# Side-chain replacements in a minibinder against a SUKH-4 immunity protein

The target was a SUKH-4 immunity protein from Flavobacterium.

Target sequence: MPQKEDLQRICKAISVLDAIFCDEWEFRYYSYNSKWADGEEFCEMRDGSGDHMLILFLKNNCIINGLAKEYCSQVASKQDLTLGMPEIYNDFIFGEPVSSRGTDFCLWTNNDGEWTVGNIGKNDDGSEELLNIFDGNPETYINWAYEYFLDDTQDEDEEKEDYKAKPTSLEPVFEIYKGKKLTKEMVLLLDKNFNDWKRLEEDLKEINYDYDFN

Starting binder sequence: MREDINEFFRKFYEMMEEGADLEDVLELFREFYEKPPLVTSKKFIADALNEFREENDDLTPKEAKEYLKEIFGR

The two are predicted to dock like this:
């Protein structure tokens, strides 16, 4: 697992990329709210199979709550999963939306910044597959995006109806992972037909990602 | 936002326990959405509406989508 600062940067980066590659908010996997509460920011992953991750960022710490239905973590109670968890996470883990979504796995940073994985009573909680996106490698997101948002075909007869055309350049993905200010040129390299600038600005303000579209 | 989300779900689940109808639930969603239009707010409203659908079986997915479009103005 990356350190909190690196995880937060990755979460913002993939949320920006989802906002560019996926026009419809309901089909995005990653979203980020920078104004969750005073000193708190929130990231969500949801997929089409019912899996979720809910991530809270504090000033120096973070926690991930995950739902991985296929791995059957029913033997672990929320009390067992949160045993030894610092009290700074209580409002998140026992509040909404976590309470209504549920908890199949949980992991948090301690005061020294090291990760603790909540006790699930078995070796495989499904978290490894969900957490792989946070490896810090932009190619991990790129390969995933070609599966879910982007058409990688060269044959016009095989174009995927709901997918965006191939990016002109993938360099902006690497730049966004580094936190570079987003420009119109970067967006158009990723989607040559992009035209929904006002909506993207609203999304970027929610994420609190620097941009200049002038 | 966190405090508003907790209040929203608290009211929603009270309505579900009391057997509130669709119009009562939609009114709650309209009140909550009048905050700045954030993607996170839309997702929470959509999740709540889907949970209402699953428990009441009165509302088709197509009808649910139309109600969300009305609330969000899209």
């Amino acid at each position: 697992m990356p350190q909190k600062e690196d995880l937060q940067r990755i979460c913002k980066a993939i949320s920006v990329l989802d906002a560019i590659f996926c026009d419809e908010w309901e089909f995005r996997y990653y979203s980020y709210n920078s104004k969750w509460a005073d000193g708190e920011e929130f990231c969500e992953m949801r997929d089409g199979s019912g899996d979720h991750m809910l991530i809270l960022f504090l000033k120096n710490n973070c926690i991930i709550n995950g739902l991985a239905k296929e791995y059957c973590s029913q033997v672990a109670s929320k009390q067992d999963l949160t045993l030894g968890m610092p009290e700074i996470y209580n409002d998140f883990i026992f509040g909404e939306p976590v309470s209504s979504r549920g908890t199949d796995f949980c992991l948090w940073t301690n005061n020294d910044g090291e990760w603790t994985v909540g006790n699930i009573g078995k070796n495989d909680d499904g978290s490894e597959e969900l957490l792989n996106i946070f490896d810090g490698n932009p190619e991990t997101y790129i390969n995933w995006a070609y599966e879910y948002f982007l058409d990688d075909t060269q044959d016009e007869d095989e174009e995927k109806e709901d997918y965006k055309a191939k990016p002109t350049s993938l360099e902006p993905v690497f730049e966004i992972y580094k936190g570079k200010k987003l420009t119109k040129e970067m967006v158009l390299l990723l989607d040559k037909n992009f035209n929904d600038w006002k909506r993207l600005e609203e999304d970027l303000k929610e994420i609190n990602y620097d941009y200049d579209f002038n | 936002m966190r405090e508003d989300i907790n209040e929203f779900f608290r009211k929603f689940y009270e309505m579900m326990e009391e057997g509130a109808d669709l119009e009562d639930v939609l009114e709650l969603f309209r009140e909550f959405y009048e905050k700045p239009p954030l993607v996170t707010s839309k997702k929470f409203i959509a999740d709540a509406l889907n949970e209402f659908r699953e428990e009441n079986d009165d509302l088709t997915p197509k009808e649910a989508k139309e109600y969300l479009k009305e609330i969000f103005g899209r």

All structures and effects on binding reported here were computed, not measured.

## Binder helix 3 and the surface around target Trp25

With Val39→Tyr and Arg74→Met in place, the target was predicted to be engaged far worse than by the starting binder, which remained the reference (the best design so far). Binder Val39, in helix 3, had rested against target Trp25 and hydrogen-bonded through its backbone to target Glu206, while the terminal Arg74 only grazed that tryptophan. The new complex could not be modelled reliably, so crowding by the larger tyrosine was only a possible explanation.

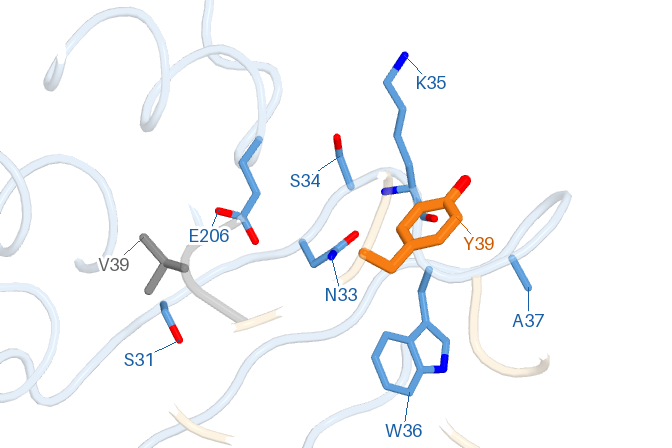
Val39→Tyr laid onto the earlier design's pose, with the old side chain gray, the new one orange and target residues, including Asn33, Trp36 and Glu206, blue. Throughout, dashed lines are the polar contacts of just the one model drawn; the description keeps to bonds found in a majority of the models.

Val39→Asn with Phe44→Ile lowered the predicted affinity, and neither was kept. Binder Asn39 hydrogen-bonded to target Asp203 and Glu206 but gave up the contact with Trp25. Further along helix 3, Ile44 did not maintain the phenylalanine's contacts with target Trp36, Phe42 and Pro97. The added hydrogen bonds apparently did not repay the lost nonpolar packing.

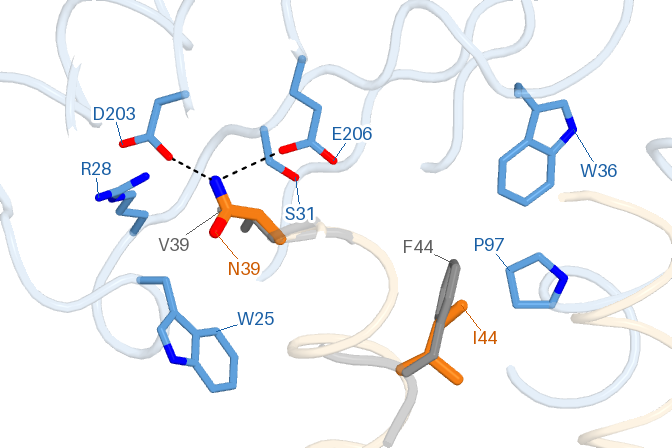
Val39→Asn and Phe44→Ile with target Trp25, Trp36, Pro97, Asp203 and Glu206.

The computed outcome for Val39→Leu, Lys43→Phe and Gly73→Ser, relative to the reference, was a gain, and all three were carried forward. Binder Leu39 kept the valine's contacts and also reached target Ser31. Binder Lys43 had hydrogen-bonded to that serine but held a positive charge near target Arg46; the phenylalanine lay against target Trp25, Ser31 and Arg46 without that repulsion. In helix 4, Leu68 now met target Trp25, while position 73 made no lasting contact before or after. Fuller packing and charge relief plausibly contributed, although no replacement was isolated.

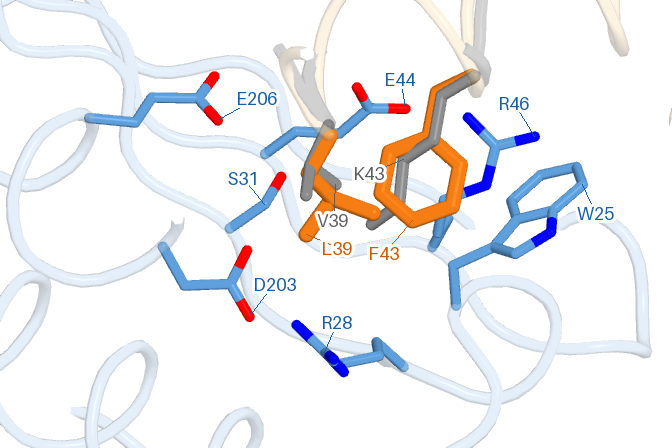
Lys43→Phe and Val39→Leu with target Trp25, Ser31, Arg46 and Glu206.

Lys42→Gly with Asp47→Leu appeared to impair modelled binding severely, and the reference stood. Binder Lys42 had leaned on target Trp25, and binder Asp47 had formed salt bridges with target Arg46 and Arg101, despite lying near the acidic Glu44. No dependable arrangement emerged for the variant. Leucine cannot form those bridges, and glycine may also have loosened helix 3.

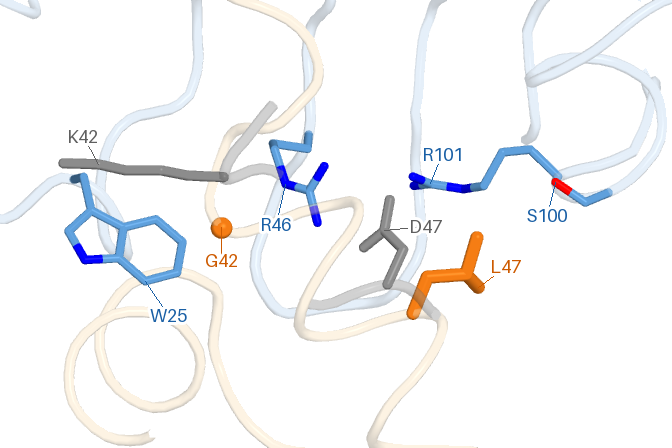
Asp47→Leu and Lys42→Gly laid onto the earlier design's pose, with target Trp25, Arg46 and Arg101.

## Binder helix 1 and the entry to helix 3

With Arg2→Asp and Asn6→Lys in helix 1, predicted engagement was far poorer than for the reference, and both were dropped. Binder Arg2 had contacted target Trp36 and Ala37 and formed salt bridges with Glu40 and Asp91. Binder Asn6 had hydrogen-bonded to the backbone of target Glu96. The variant's placement was uncertain, but an aspartate would be expected to suit this acidic patch poorly.

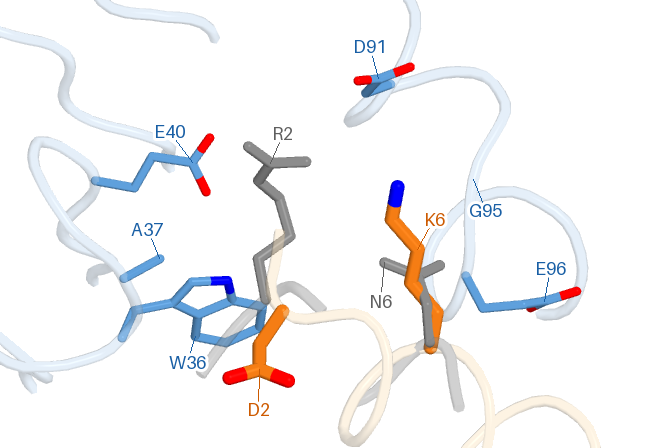
Arg2→Asp and Asn6→Lys with target Trp36, Glu40, Asp91 and Glu96.

The effect of Leu38→Ser with Leu39→Ile was to lower computed affinity, leaving the reference unchanged. In the loop before helix 3, Leu38 had sat against target Glu206, whereas the serine only brushed target Asn33 and Glu206. Binder Ile39 retained target Trp25 and Glu206 but lost Ser31, and binder Leu68 left the tryptophan. A small loop residue beside a β-branched one may have filled this surface less well.

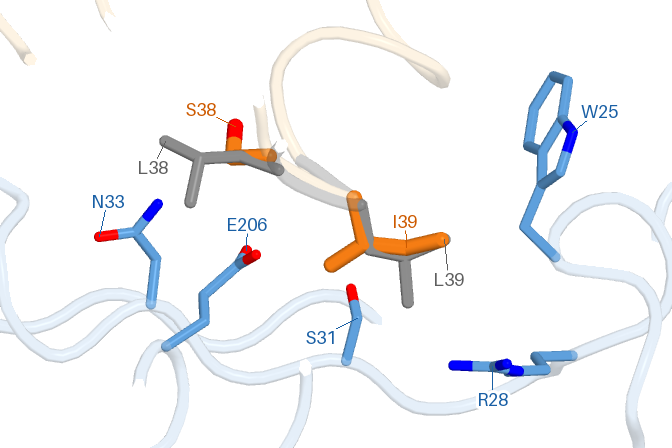
Leu39→Ile and Leu38→Ser with target Trp25, Ser31, Asn33 and Glu206.

For Leu38→Tyr with Phe43→Glu, the predicted result against the reference was a large loss, and the pair was discarded. The binder shifted, Tyr38 found no stable partner, and binder Met1 and Arg2 lost their backbone hydrogen bonds to target Trp36. Binder Glu43 hydrogen-bonded to target Asn33 and still touched Trp25, but lay against target Glu44 and near Glu206. Placing an acid among acids may have driven the rearrangement.

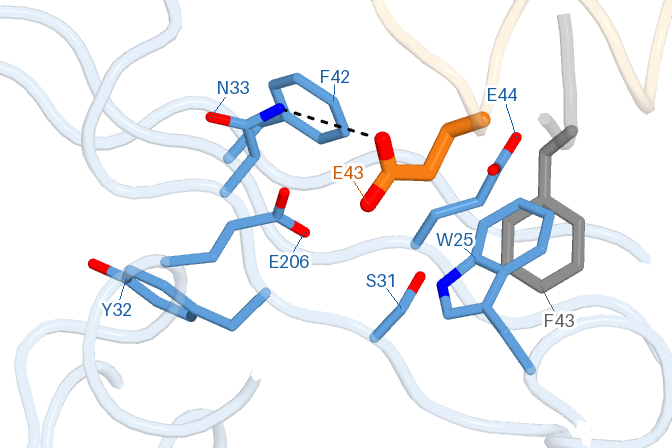
Phe43→Glu with target Trp25, Asn33, Phe42, Glu44 and Glu206.

Leu38→Asn with Lys42→Ser appeared to weaken predicted binding greatly, so the reference was retained. Both positions kept their partners, target Glu206 and Trp25 respectively, and the local contacts did not explain so large a loss. Farther away, helix 1 gained contact with target Pro97, while binder Arg2 lost its salt bridge to target Asp91 and binder Ile5 parted from target Glu96.

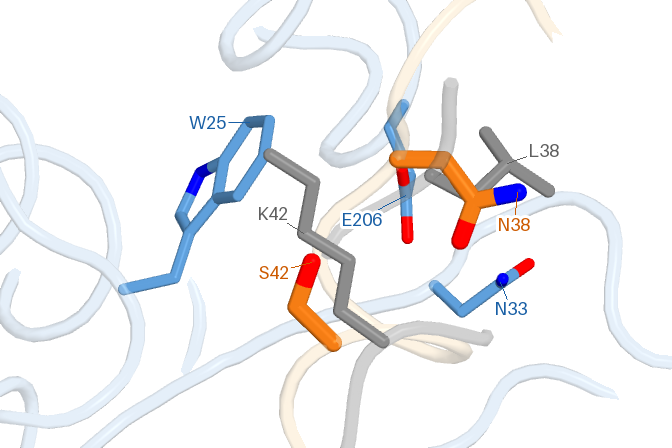
Leu38→Asn and Lys42→Ser with target Trp25, Asn33 and Glu206.

With Ile5→Arg and Asp47→Leu, the binder was modelled to engage the target far less well than the reference, and neither was adopted. Binder Arg5 kept the isoleucine's contact with target Trp36 but not with Glu96. Binder Leu47 met target Trp36 and Glu44 in place of the salt bridges to Arg46 and Arg101. The binder moved and its N-terminal backbone hydrogen bonds broke, suggesting that one or both original residues helped to position it.

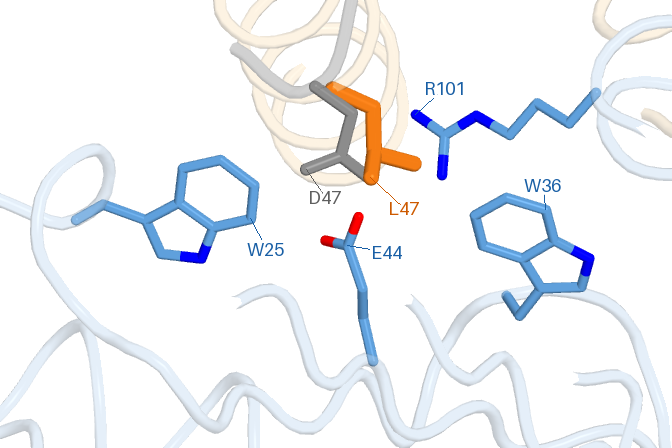
Asp47→Leu with the old binder laid onto the new pose, showing target Trp25, Trp36, Glu44 and Arg101.

## The target surfaces around Glu96, Trp36 and Arg46

Ile5→Val together with Phe9→Tyr raised the predicted affinity, and this design became the reference. In helix 1, the smaller Val5 preserved contact with target Trp36 and Glu96. Binder Phe9 had touched only target Glu96, whereas the tyrosine extended across Glu96, Pro97 and Ser100. Binder Leu39 also reached target Arg28. A hydroxyl-bearing ring plausibly suited this partly polar surface, though the two replacements were not separated.

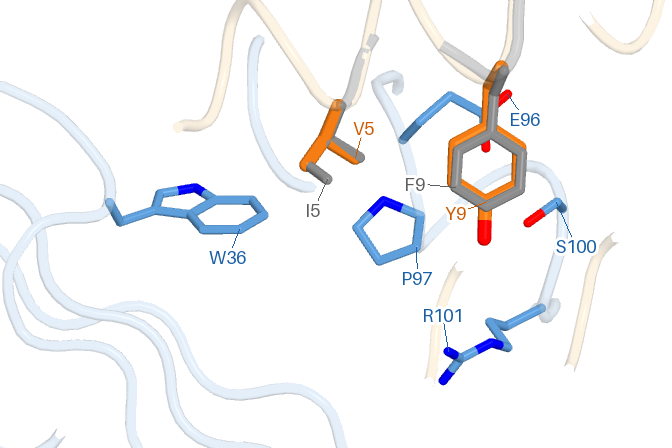
Ile5→Val and Phe9→Tyr with target Trp36, Glu96, Pro97 and Ser100.

The modelled outcome for Phe43→Trp with Phe44→Ile was essentially a tie with the reference, which was kept. Binder Phe43 had contacted target Trp25 and Arg46. The larger indole added target Arg28, Tyr29, Tyr30, Ser31 and Glu44, along with a hydrogen bond to the Trp25 backbone. Binder Ile44 again lost the contacts with target Trp36, Phe42 and Pro97. The two effects may have cancelled, or both may have been small.

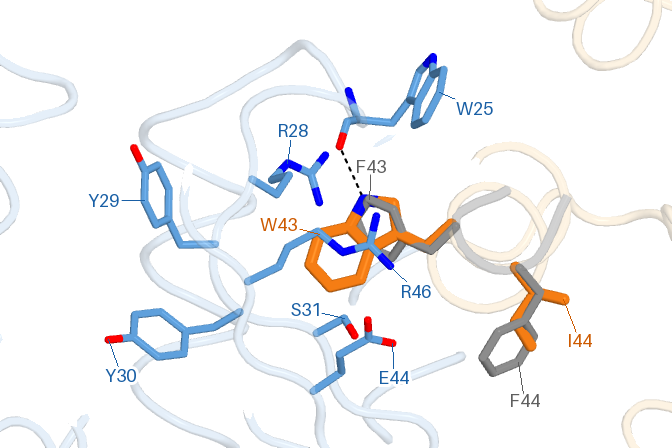
Phe43→Trp and Phe44→Ile with target Trp25, Arg28, Tyr29, Tyr30, Ser31 and Arg46.

Met1→Ser with Tyr13→Arg appeared to impair computed binding and was not carried forward. Binder Met1 had lain against target Trp36 and shared a backbone hydrogen bond with it, whereas serine only skimmed target Lys35 and Trp36. In helix 1, Arg13 exchanged the tyrosine's packing against target Ser100 for a hydrogen bond. That bond apparently did not compensate for the weaker hold at the N-terminus or the missing ring.

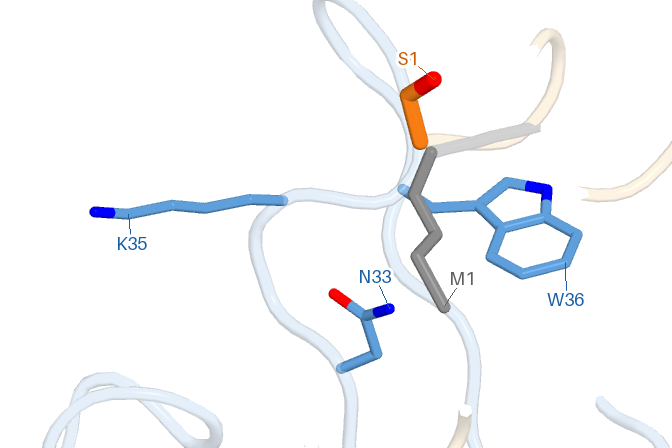
Met1→Ser with target Asn33, Lys35 and Trp36.

With Asn6→Lys and Phe43→Ile in place, predicted engagement fell far below that of the reference, and both were set aside. Binder Lys6 lost the asparagine's hydrogen bond to the target Glu96 backbone and scarcely reached target Asp91; neighbouring binder Val5 also lost its hold on the glutamate. Binder Ile43 still met target Trp25 and Arg46. The contacts therefore pointed toward position 6, although removing the ring at 43 could also have mattered.

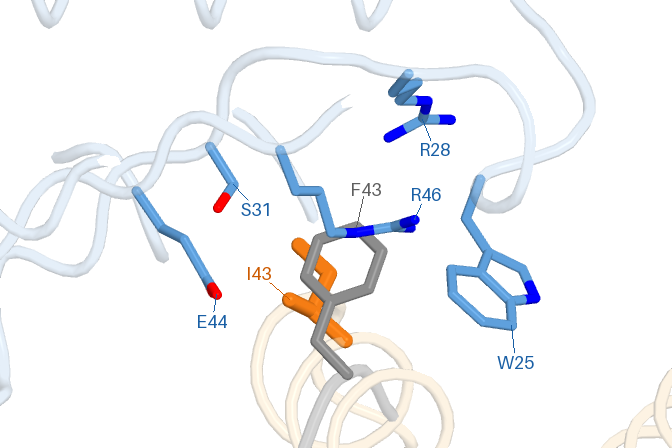
Phe43→Ile with target Trp25, Arg28, Ser31 and Arg46.

Val5→Asn with Phe72→Ile sharply lowered the expected affinity, and the reference stood. Binder Val5 had nestled against target Trp36 and Glu96, and Phe72 in helix 4 against target Trp25. The variant could not be placed with confidence. A polar amide beside one tryptophan and a smaller side chain beside the other may have weakened both nonpolar patches.

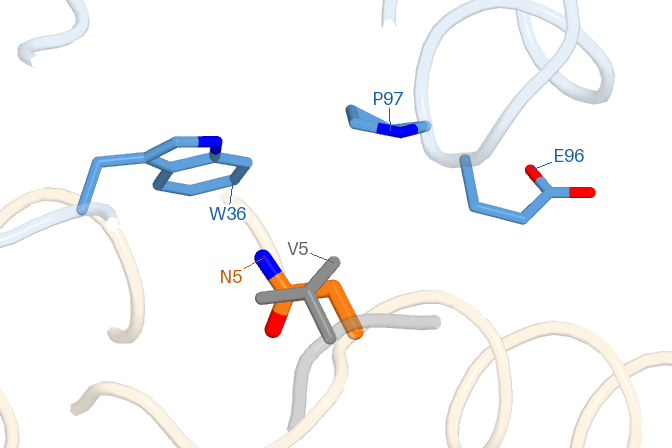
Val5→Asn with target Trp36, Glu96 and Pro97.

## The binder loop at target Glu206 and the adjoining helix

For Leu38→Phe, Leu39→Lys and Asp47→Ile, the computed outcome relative to the reference was a large loss, and none was kept. The binder shifted, with Phe38 meeting target Trp36 instead of Glu206. Binder Lys39 held none of the leucine's contacts with target Trp25, Arg28, Ser31 and Glu206. Binder Ile47 touched target Glu44 but could not pair with Arg46 or Arg101. Every design lacking Asp47 fared much worse, which suggested a need for its salt bridges, although it was never replaced alone.

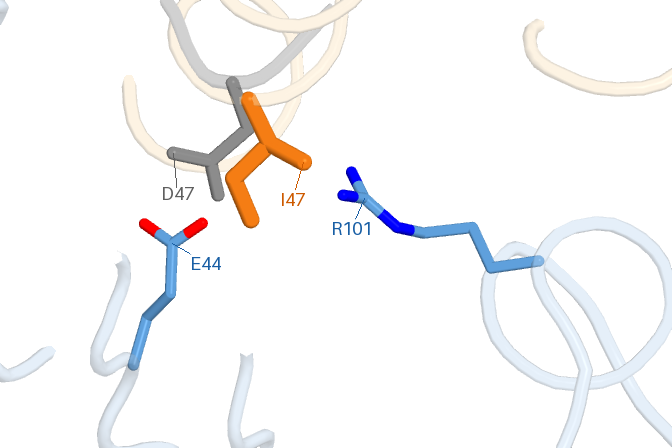
Asp47→Ile with the old binder laid onto the new pose, showing target Glu44 and Arg101.

Glu34→Lys with Leu38→Asn appeared to improve predicted binding, and the pair entered the reference. Binder Asn38 stayed against target Glu206 and added a hydrogen bond that the leucine side chain could not make, while binder Leu39 lost touch with target Arg28. Position 34, in helix 2, had no persistent contact in either form, though its charge reversal might have favored an acidic target from a distance. The new bond may have helped, but Asn38 had also featured in a large loss alongside Ser42, so any benefit seemed to depend on the rest of the binder.

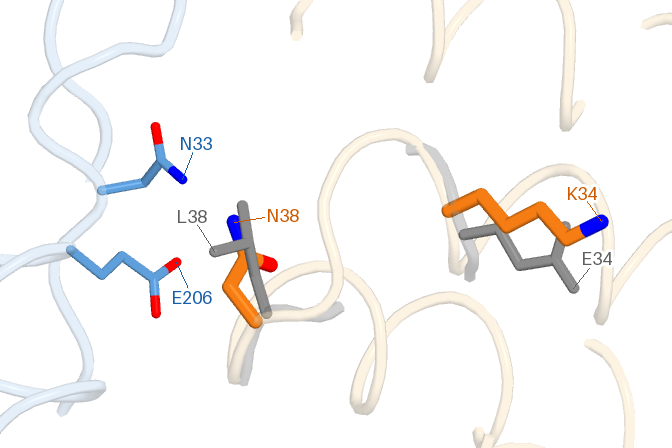
Leu38→Asn and Glu34→Lys with target Asn33 and Glu206.

With Met15→Leu, Phe44→Ile and Asp57→Thr, the target was predicted to be engaged about as well as by the reference, which was retained. Binder positions 15, in helix 1, and 57, in a loop, made no sustained target contact before or after. Binder Ile44 gave up target Trp36, Phe42 and Pro97. A new hydrogen bond from binder Tyr9 to target Ser100 and renewed contact between binder Leu39 and target Arg28 may have offset this.

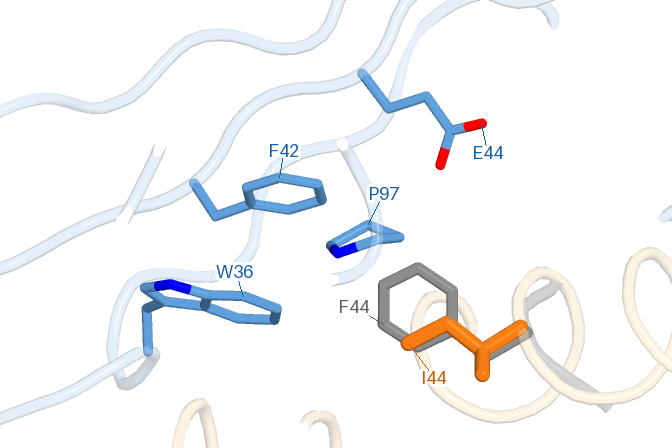
Phe44→Ile with target Trp36, Phe42, Glu44 and Pro97.

Phe44→Ile with Asn50→Leu left computed affinity roughly unchanged, and neither was adopted. Position 50, in helix 3, had no regular target partner with either side chain. Binder Ile44 once more lacked the ring's contacts, while binder Leu39 regained target Arg28. These repeated ties suggested that Phe44 mattered less than its contacts implied, and that the earlier loss with Val39→Asn owed more to position 39.

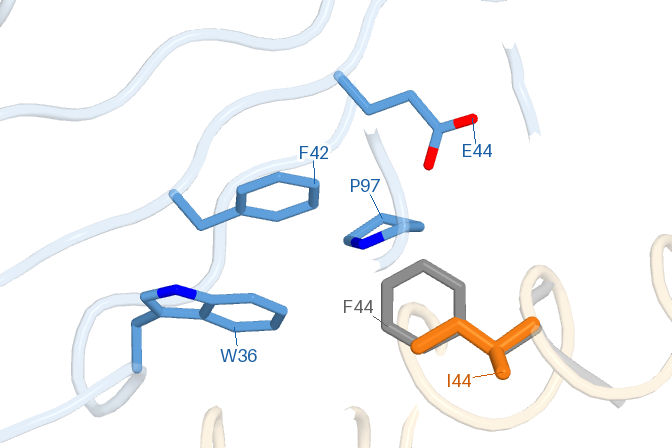
Phe44→Ile shown alongside target Trp36, Phe42, Glu44 and Pro97.

## The interface as a whole

The best design carried Ile5→Val, Phe9→Tyr, Glu34→Lys, Leu38→Asn, Val39→Leu, Lys43→Phe and Gly73→Ser. It was predicted to bind far better than the starting binder, and its interface was modelled with confidence.

Final binder sequence: MREDVNEFYRKFYEMMEEGADLEDVLELFREFYKKPPNLTSKFFIADALNEFREENDDLTPKEAKEYLKEIFSR

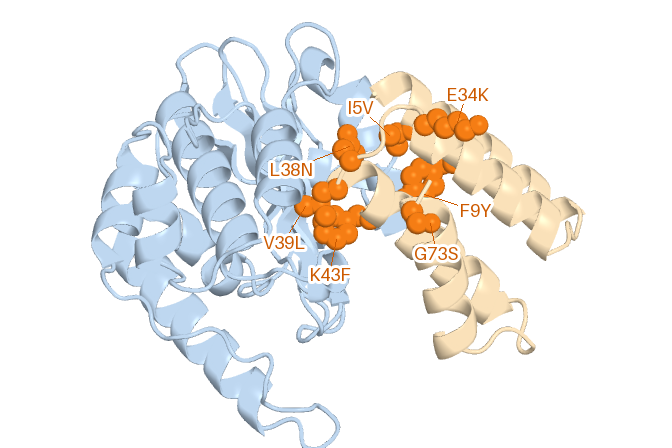
The whole final complex, with the target pale blue, the binder pale orange and side chains that differ from the start as orange spheres.

Because replacements always came in groups, the preferences of single positions remained inferences. Around target Trp25, the predictions favored nonpolar cover: leucine at binder position 39 and an aromatic ring at 43, supported by binder Lys42, Ala46, Leu68 and Phe72. Along target Trp36 and Glu96 to Ser100, they favored binder Met1, a compact aliphatic residue at 5 and tyrosines at 9 and 13. Position 44 tolerated isoleucine in several designs.

The favored polar contacts were binder Arg2 with target Glu40, binder Asn6 with the target Glu96 backbone, binder Asp47 with target Arg46 and Arg101, and hydrogen bonds from binder Asn38, Thr40 and the Leu39 backbone to target Glu206.

The predictions disfavored designs with an acid at binder position 2 or 43, lysine at 6, a polar or charged residue at 5 or 39, tyrosine at 39, a very short side chain at 42, or a hydrophobic residue at 47. Overall, they favored keeping both target tryptophans covered while preserving the salt bridges and backbone hydrogen bonds around them.